# A minibinder against a Lacticaseibacillus sharpeae peptidase domain

Our target was a peptidase S24/S26A/S26B/S26C domain-containing protein from Lacticaseibacillus sharpeae, possibly just one domain of it.

Target sequence: MGKYAGDDDLFITNINGESMNRVIPNHSLVIIKHVDSFQDLYDGEIVIFSEDDESYSVKRFYNDKHMQIINFAPDSSDSSYHPINFRYEDMSDVKIIGRVVSALIEF

Starting minibinder, 70 residues: QSARRVVVLDLFPAPRTEAERAERRRTRRRKERVARELARDNGSREVILFNDGGGSDPADRQRFRDLLAQ

Co-folded model of the target and the binder:
């Protein structure tokens, strides 16, 4: 069964930054499936999200259900990128675009 | 199986220099080619393009929000 199976929309964008460069090089194209709620995501998935509708970030998603904390972690060779944490109550200010299901790397 | 729609997003801040505009055009053309191929391979009926200069155009932001609500 193909990775894009189902009747969902597919979104295509490009990565602009180095926060995930161990997995997705800068300038790669990514294919995204939309997700409405962080409750539909699994730990380790790569997500695109925004805090202000003007800039978008790509990070690994982790959900600590005991502490009720969402952690968005970089996967980068650049140590200047840091995890971003949100309490569940603060997630209403975060717009999740979706999870990355594929990347196309251009040499 | 098929995707309902293939939606091309431009999530960069608005370009400020000619070099940035040129890079945005190249990247957009590549995204459009990939989107058309993906739509063909998945039997999608529709390819939708957003030219949202990094979210700076309120009309494009509203179109994107409306799309996600569908």
């Amino acid at each position: 069964m193909g990775k894009y199976a189902g009747d969902d929309d597919l979104f295509i964008t490009n990565i602009n930054g180095e926060s995930m460069n161990r997995v997705i090089p800068n300038h790669s194209l990514v294919i995204i499936k939309h997700v409405d709620s962080f409750q539909d995501l699994y730990d380790g998935e790569i997500v695109i999200f925004s805090e202000d509708d003007e800039s978008y970030s790509v990070k690994r998603f982790y959900n600590d259900k005991h502490m009720q904390i969402i952690n968005f972690a970089p996967d980068s060779s650049d140590s200047s990128y840091h995890p971003i944490n949100f309490r569940y109550e603060d997630m209403s200010d975060v717009k999740i675009i979706g999870r990355v299901v594929s990347a196309l790397i251009e040499f | 199986q098929s995707a309902r729609r293939v939606v091309v997003l431009d999530l960069f801040p608005a370009p400020r220099t000619e070099a940035e505009r040129a890079e945005r055009r190249r990247t957009r053309r590549r995204k459009e080619r990939v989107a058309r191929e993906l739509a063909r391979d998945n039997g999608s009926r529709e390819v939708i393009l957003f030219n949202d200069g990094g979210g700076s155009d309120p009309a494009d932001r509203q179109r994107f929000r409306d799309l996600l609500a569908q």

The site centered on the target strand from Leu10 to Asn14. The binder laid its first strand alongside, pairing backbone to backbone, while its first helix covered Ile12, Leu29 and Ile31 and its second reached Phe11. Every structure and binding outcome here was predicted by a model, and none was measured.

## The helices and the strand between them

We begin on the binder's second helix, with phenylalanine 64 to leucine. This swap was predicted to destabilize the complex. The ring had rested against the target's Phe11 and Ile97, and with leucine the model could not place the binder reliably. Leucine is also hydrophobic, so the ring's size or flat shape probably mattered.

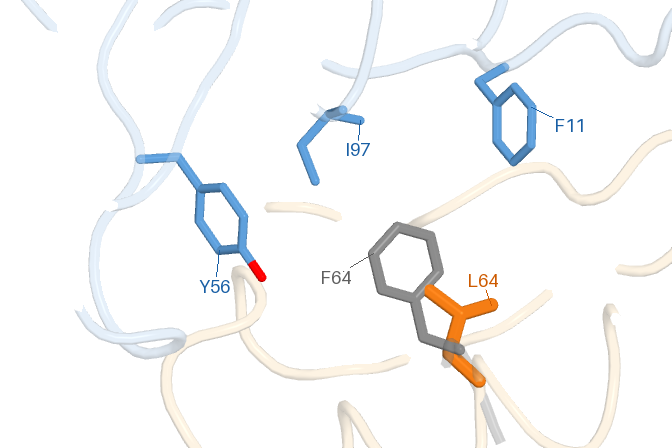
Phenylalanine 64 to leucine, overlaid on the earlier pose near Phe11, Tyr56 and Ile97, with the old side chain gray, the new one orange and target residues blue. Throughout, dashed lines are the polar contacts of just the one model drawn; only those that persist from model to model count as bonds in the text.

The next candidate combined leucine 9 to tyrosine, leucine 38 to tyrosine and leucine 67 to alanine. It was a poorer predicted binder than the start. Leu9 had lain against the target's Phe11, which Leu67 only grazed, and Leu38 had sat among the target's Tyr4, Leu10, Ile12 and Ile31. Tyrosines may have crowded these spots, but no dependable pose emerged to show it.

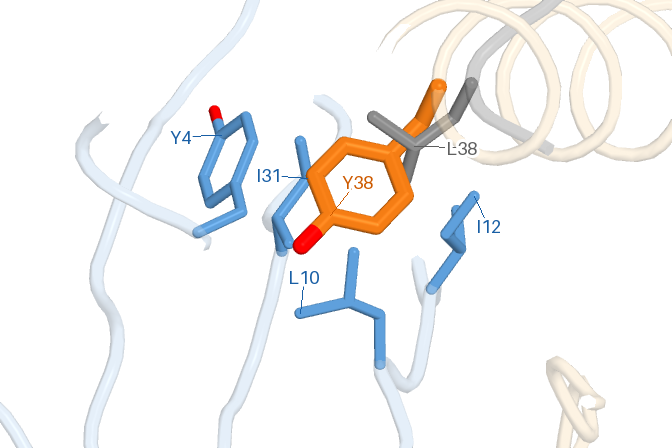
Leucine 38 to tyrosine, overlaid on the earlier pose among the target's Tyr4, Leu10, Ile12 and Ile31.

With arginine 30 to tyrosine and phenylalanine 64 to arginine, computed binding went down. Arg30 had formed a salt bridge with the target's Glu106 and hydrogen bonds to the backbone of His27 and Leu104. The pose became uncertain. Tyrosine cannot supply that charge, and arginine seems ill suited to the oily patch under position 64, so either could have contributed.

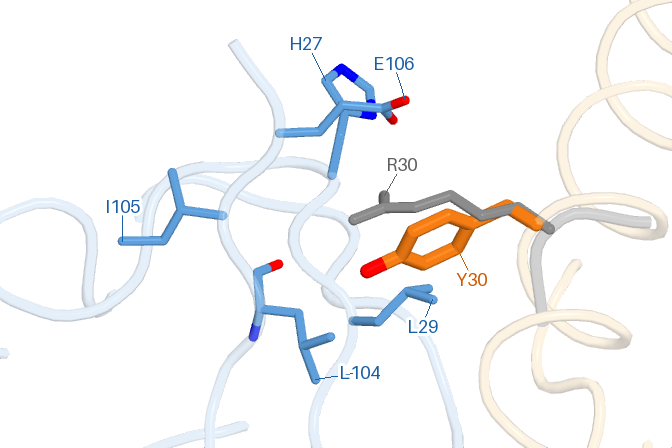
Arginine 30 to tyrosine, overlaid on the earlier pose beside the target's His27, Leu29, Leu104, Ile105 and Glu106.

Leucine 9 to aspartate, together with leucine 38 to valine, scored far below the start in the prediction. No convincing complex formed. Plausibly, a charge beside the target's Phe11 was costly, or the shorter valine fell short of the hydrophobic cluster around its Ile12 and Ile31.

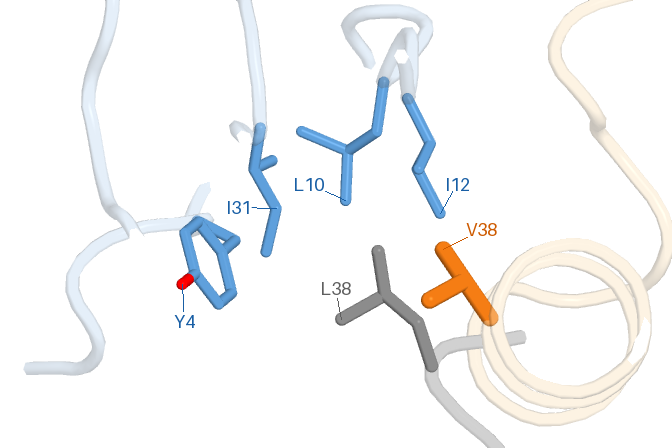
Leucine 38 to valine on the earlier pose, with the target's Tyr4, Leu10, Ile12 and Ile31.

Then came phenylalanine 12 to threonine and threonine 27 to valine, a pair computed to be strongly unfavorable. Both original residues had touched the target's Asn14, and Phe12 also reached Asn16. Both replacements branch close to the backbone, but without a trustworthy pose, the contacts did not explain the loss.

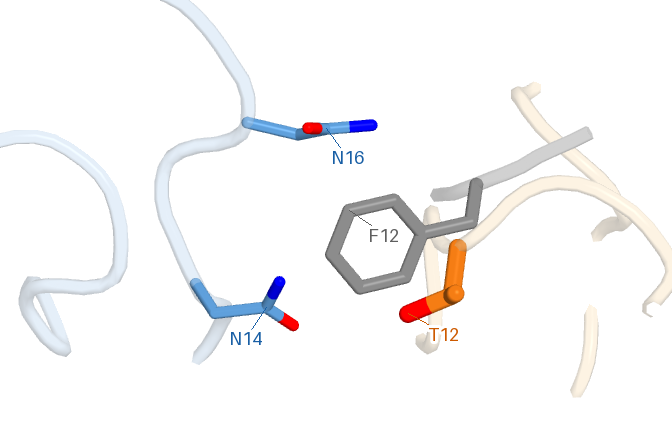
Phenylalanine 12 to threonine on the earlier pose, next to the target's Asn14 and Asn16.

Asparagine 42 to histidine with leucine 68 to asparagine made a much poorer predicted binder. Asn42 had leaned on the target's Tyr4, and Leu68 on its Phe11 and His34. The model found no settled arrangement. A polar amide may have covered Phe11 badly, though the histidine could also have been responsible.

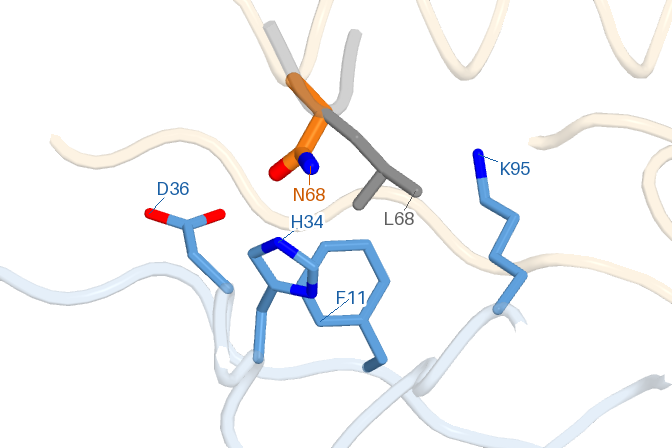
Leucine 68 to asparagine on the earlier pose, with the target's Phe11, His34, Asp36 and Lys95.

Computed binding fell when we paired valine 8 to leucine with phenylalanine 12 to leucine. Val8 had only brushed the target's Ile12, while Phe12 had covered Asn14 and Asn16. Placement was again unreliable, leaving the cause open. The best design so far was still the starting one.

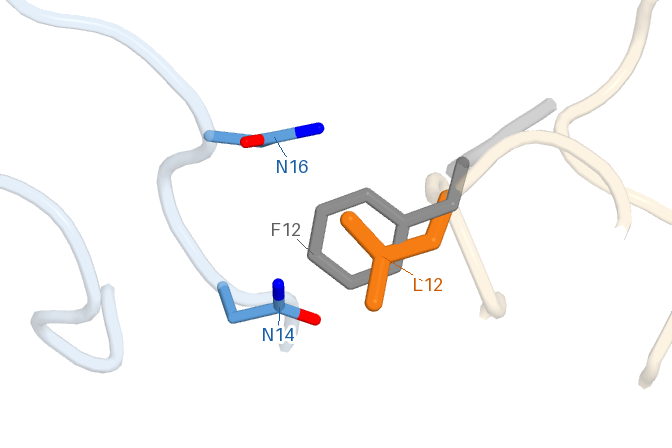
Phenylalanine 12 to leucine, overlaid on the earlier pose by the target's Asn14 and Asn16.

## The loops and the first helix

Out in a binder loop, glycine 54 to leucine was predicted to stabilize the complex. Glycine had hardly reached the target's Glu54, whereas leucine settled against the target's Tyr56. Covering that aromatic ring with a nonpolar side chain likely explained the gain, and this became the best design so far.

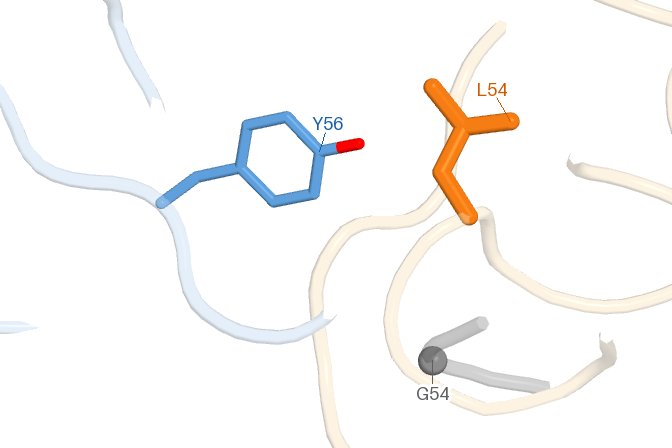
Glycine 54 to leucine beside the target's Tyr56, with the old binder overlaid on the new pose.

On that background came alanine 3 to leucine, phenylalanine 12 to glycine and threonine 27 to isoleucine. Computed binding went up, and all three were kept. Ala3 had lacked a steady partner in that design, but Leu3 met the target's Asp7 and Leu10. Ile27 stayed against Asn14, and Gly12 merely skimmed Asn16. Nearby, the binder's Gln1 and Arg4 gained backbone hydrogen bonds to the target's Gly6 and Asp7. A better anchored N-terminus may have helped, although no swap was tested alone.

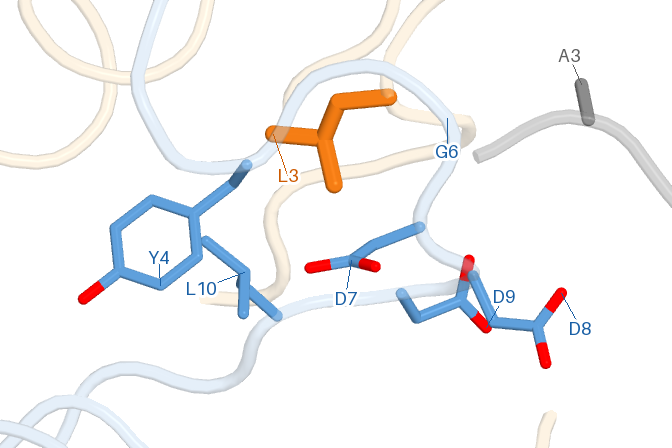
Alanine 3 to leucine, with the old binder overlaid on the new pose and the target's Tyr4 and Gly6 through Leu10 drawn.

Alanine 35 to leucine plus glutamine in place of leucine 54 was predicted to destabilize the complex severely. Ala35 had sat just within reach of the target's Ile12. Leu35 instead met Leu104 in a shifted pose, and the new backbone bonds to Gly6 and Asp7 disappeared. Gln54 also let go of the target's Tyr56. Crowding at 35 and lost packing at 54 were both plausible causes.

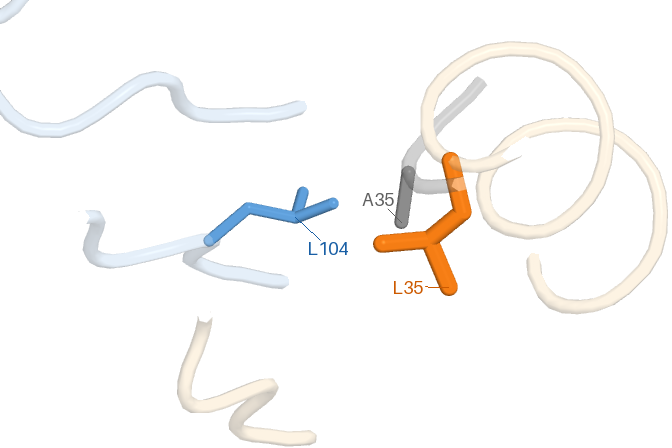
Alanine 35 to leucine near the target's Leu104, with the old binder overlaid on the new pose.

Another candidate carried glycine 12 to phenylalanine, lysine 31 to valine and asparagine 42 to serine. Its predicted binding scored far below the best design so far. Gly12 had contributed little contact, but Lys31 had stretched across the target's Ile12, Thr13, Asn14 and Leu29, and Asn42 had been hydrogen bonding to the backbone of Lys3, Tyr4 and Ala5. The binder now docked differently, with Phe12 on the target's Val101, Val31 on Ile31 and Ser102, and Ser42 bonded to Glu106. The shorter side chains perhaps could not hold the original arrangement.

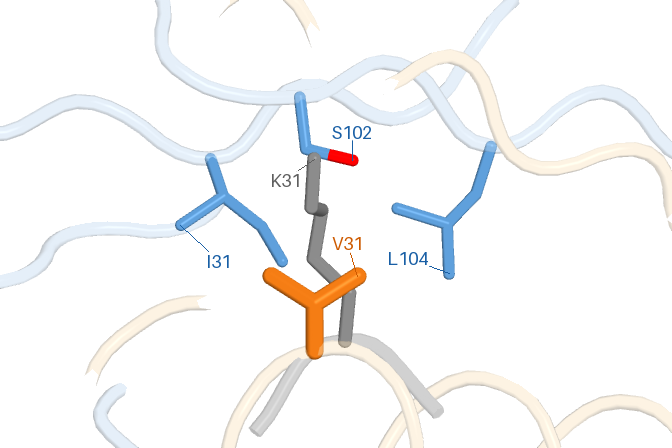
Lysine 31 to valine, with the old binder overlaid on the new pose near the target's Ile31, Ser102 and Leu104.

Lysine 31 to leucine and aspartate 52 to isoleucine gave a better predicted binder, which was carried forward. Leu31 gave up lysine's hydrogen bond to the target's Asn14 but still covered Ile12, Thr13 and Leu29, suggesting that the lysine's hydrocarbon stem had been its useful part. Asp52 had had no lasting contact, whereas Ile52 packed against the target's Tyr56. Both swaps put nonpolar groups on largely nonpolar surface, and either could have driven the gain.

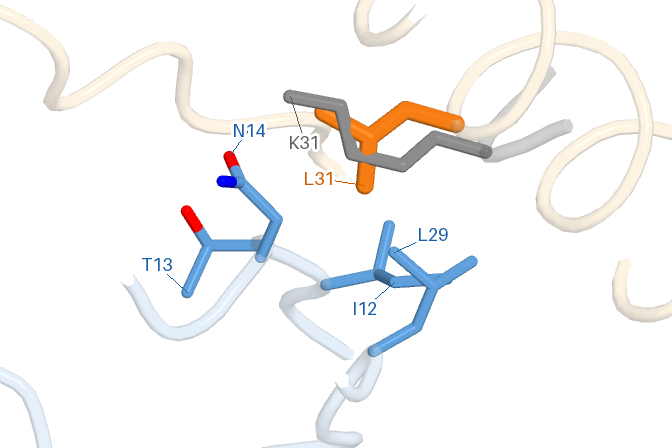
Lysine 31 to leucine among the target's Ile12, Thr13, Asn14 and Leu29.

## The rim and the strand

Arginine 24 to tyrosine with leucine 67 to phenylalanine was computed to be favorable, and became the best design so far. Position 24 made no consistent contact with the target before or after. Leu67 had by then been packing against the target's Phe11, while Phe67 only brushed it and Asp9. These contacts did not account for the improvement.

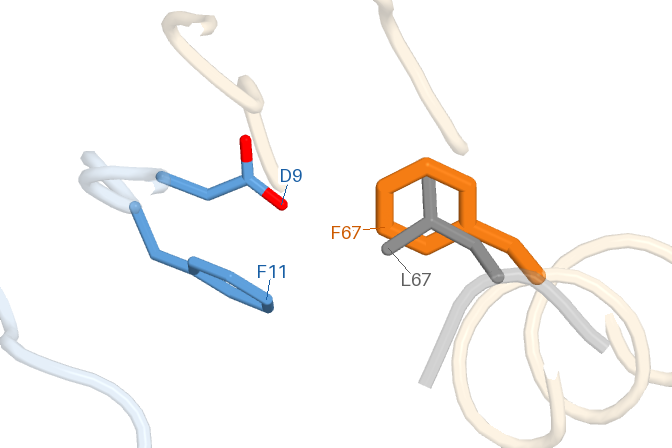
Leucine 67 to phenylalanine near the target's Asp9 and Phe11.

Back on the binder's strand, valine 6 to leucine and leucine 9 to tyrosine sent computed binding sharply down. Leu6 pressed more fully on the target's Leu10 than valine had. Tyr9 kept the backbone bonds and the Phe11 contact, and added packing on Thr13. However, the binder's Leu11 lost Thr13, and its Arg65 lost a salt bridge to the target's Asp53. The added bulk may have displaced its neighbors.

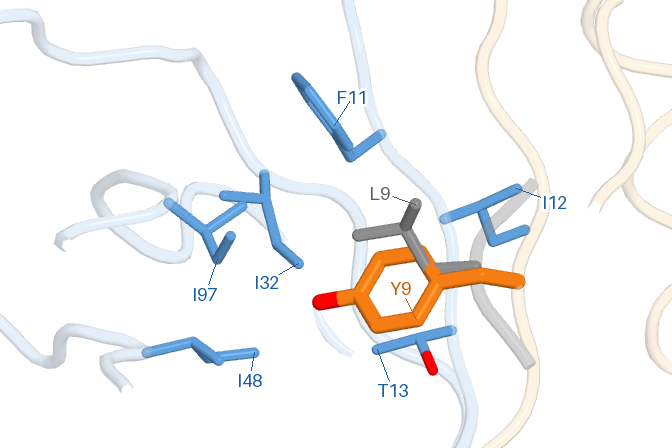
Leucine 9 to tyrosine, with the target's Phe11, Ile12, Thr13, Ile32, Ile48 and Ile97.

## Along the first helix

A much poorer predicted binder came from arginine 30 to methionine with aspartate 41 to leucine. Arg30 had paired with the target's Glu106, and Asp41 had made a backbone hydrogen bond to Gly2. The binder moved to another pose, where Met30 lay on the target's Tyr4, Leu10 and Ile31 and Leu41 had no regular partner. The salt bridge may have helped locate the helix, which would also fit the earlier tyrosine at 30.

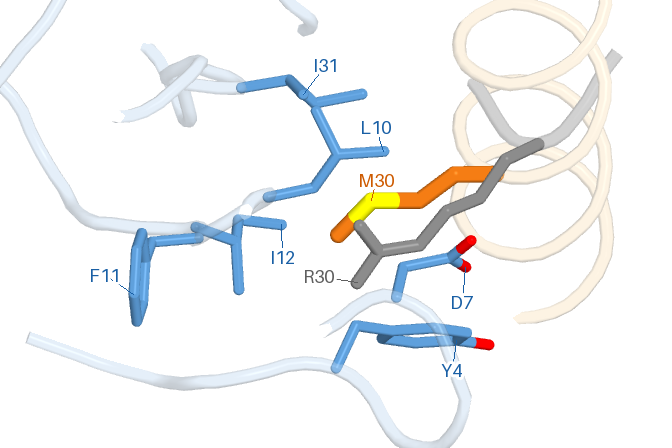
Arginine 30 to methionine, with the old binder overlaid on the new pose and the target's Tyr4, Asp7, Leu10, Phe11, Ile12 and Ile31 drawn.

Leucine 31 to isoleucine and aspartate 41 to glutamate left computed binding essentially unchanged, and neither was adopted. Ile31 covered the same target residues, Ile12, Thr13 and Leu29, and Glu41 retained the backbone bond to Gly2. Each swap preserved the side chain's character, which probably explained the tolerance.

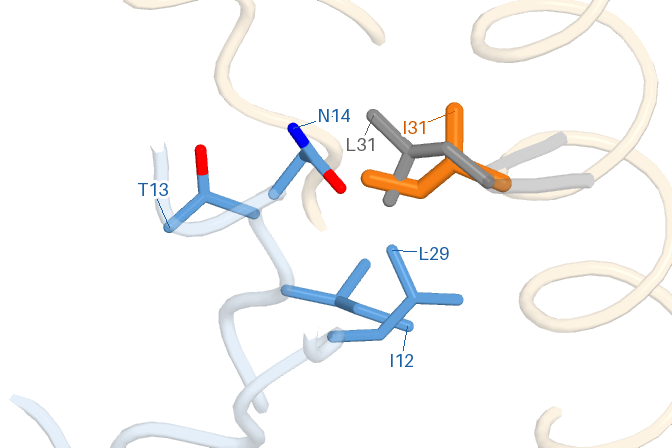
Leucine 31 to isoleucine among the target's Ile12, Thr13, Asn14 and Leu29.

Alanine 35 to glutamate, on its own, was computed to be highly unfavorable. Alanine had lightly touched the target's Ile12, but glutamate ended up grazing Leu104 in a different pose. Since the candidate with leucine here had also moved, the likeliest reading was that this spot had little room, with charge a possible further cost.

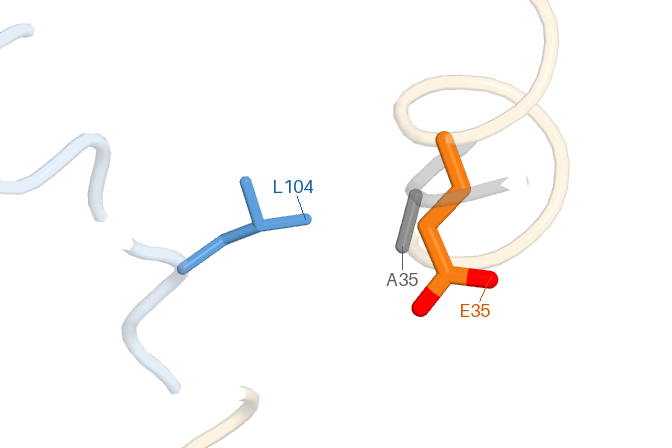
Alanine 35 to glutamate near the target's Leu104, with the old binder overlaid on the new pose.

## The whole interface

The best design overall carried Leu3, Gly12, Tyr24, Ile27, Leu31, Ile52, Leu54 and Phe67. It was a far better predicted binder than the start, with a confidently modelled interface.

Final sequence: QSLRRVVVLDLGPAPRTEAERAEYRRIRRRLERVARELARDNGSREVILFNIGLGSDPADRQRFRDFLAQ

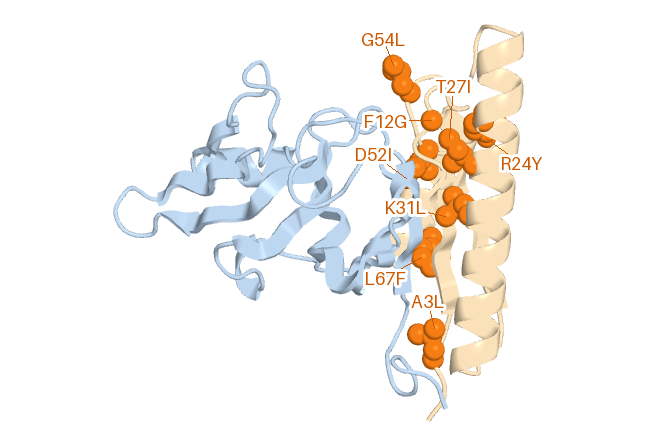
The final complex, with the target pale blue, the binder pale orange and side chains that differ from the start as orange spheres.

So what did this target want? The predictions favored a binder strand paired with the target's Leu10 to Thr13 through positions 5, 7 and 9, with hydrophobic cover on both faces. On one face, the binder's Leu9, Phe64 and Leu68 surrounded the target's Phe11, and the ring at 64 outdid leucine. On the other, leucine or isoleucine at 31, with Val34 and Leu38, covered the target's Ile12, Leu29 and Ile31, and a small alanine suited 35.

Around that core, the predictions favored nonpolar side chains in the loop facing the target's Tyr56, with the clearest evidence at binder position 54. The best design also held the target's N-terminal loop with Leu3 and Asn42, and its Glu106 with Arg30, though these positions were only changed alongside others.

The predictions argued against bulk or charge at 35 and against giving up the ring at 64. Less certainly, since the swaps came in groups, they discouraged replacing Leu9, Leu38 or Arg30, or putting polar side chains against the target's Phe11.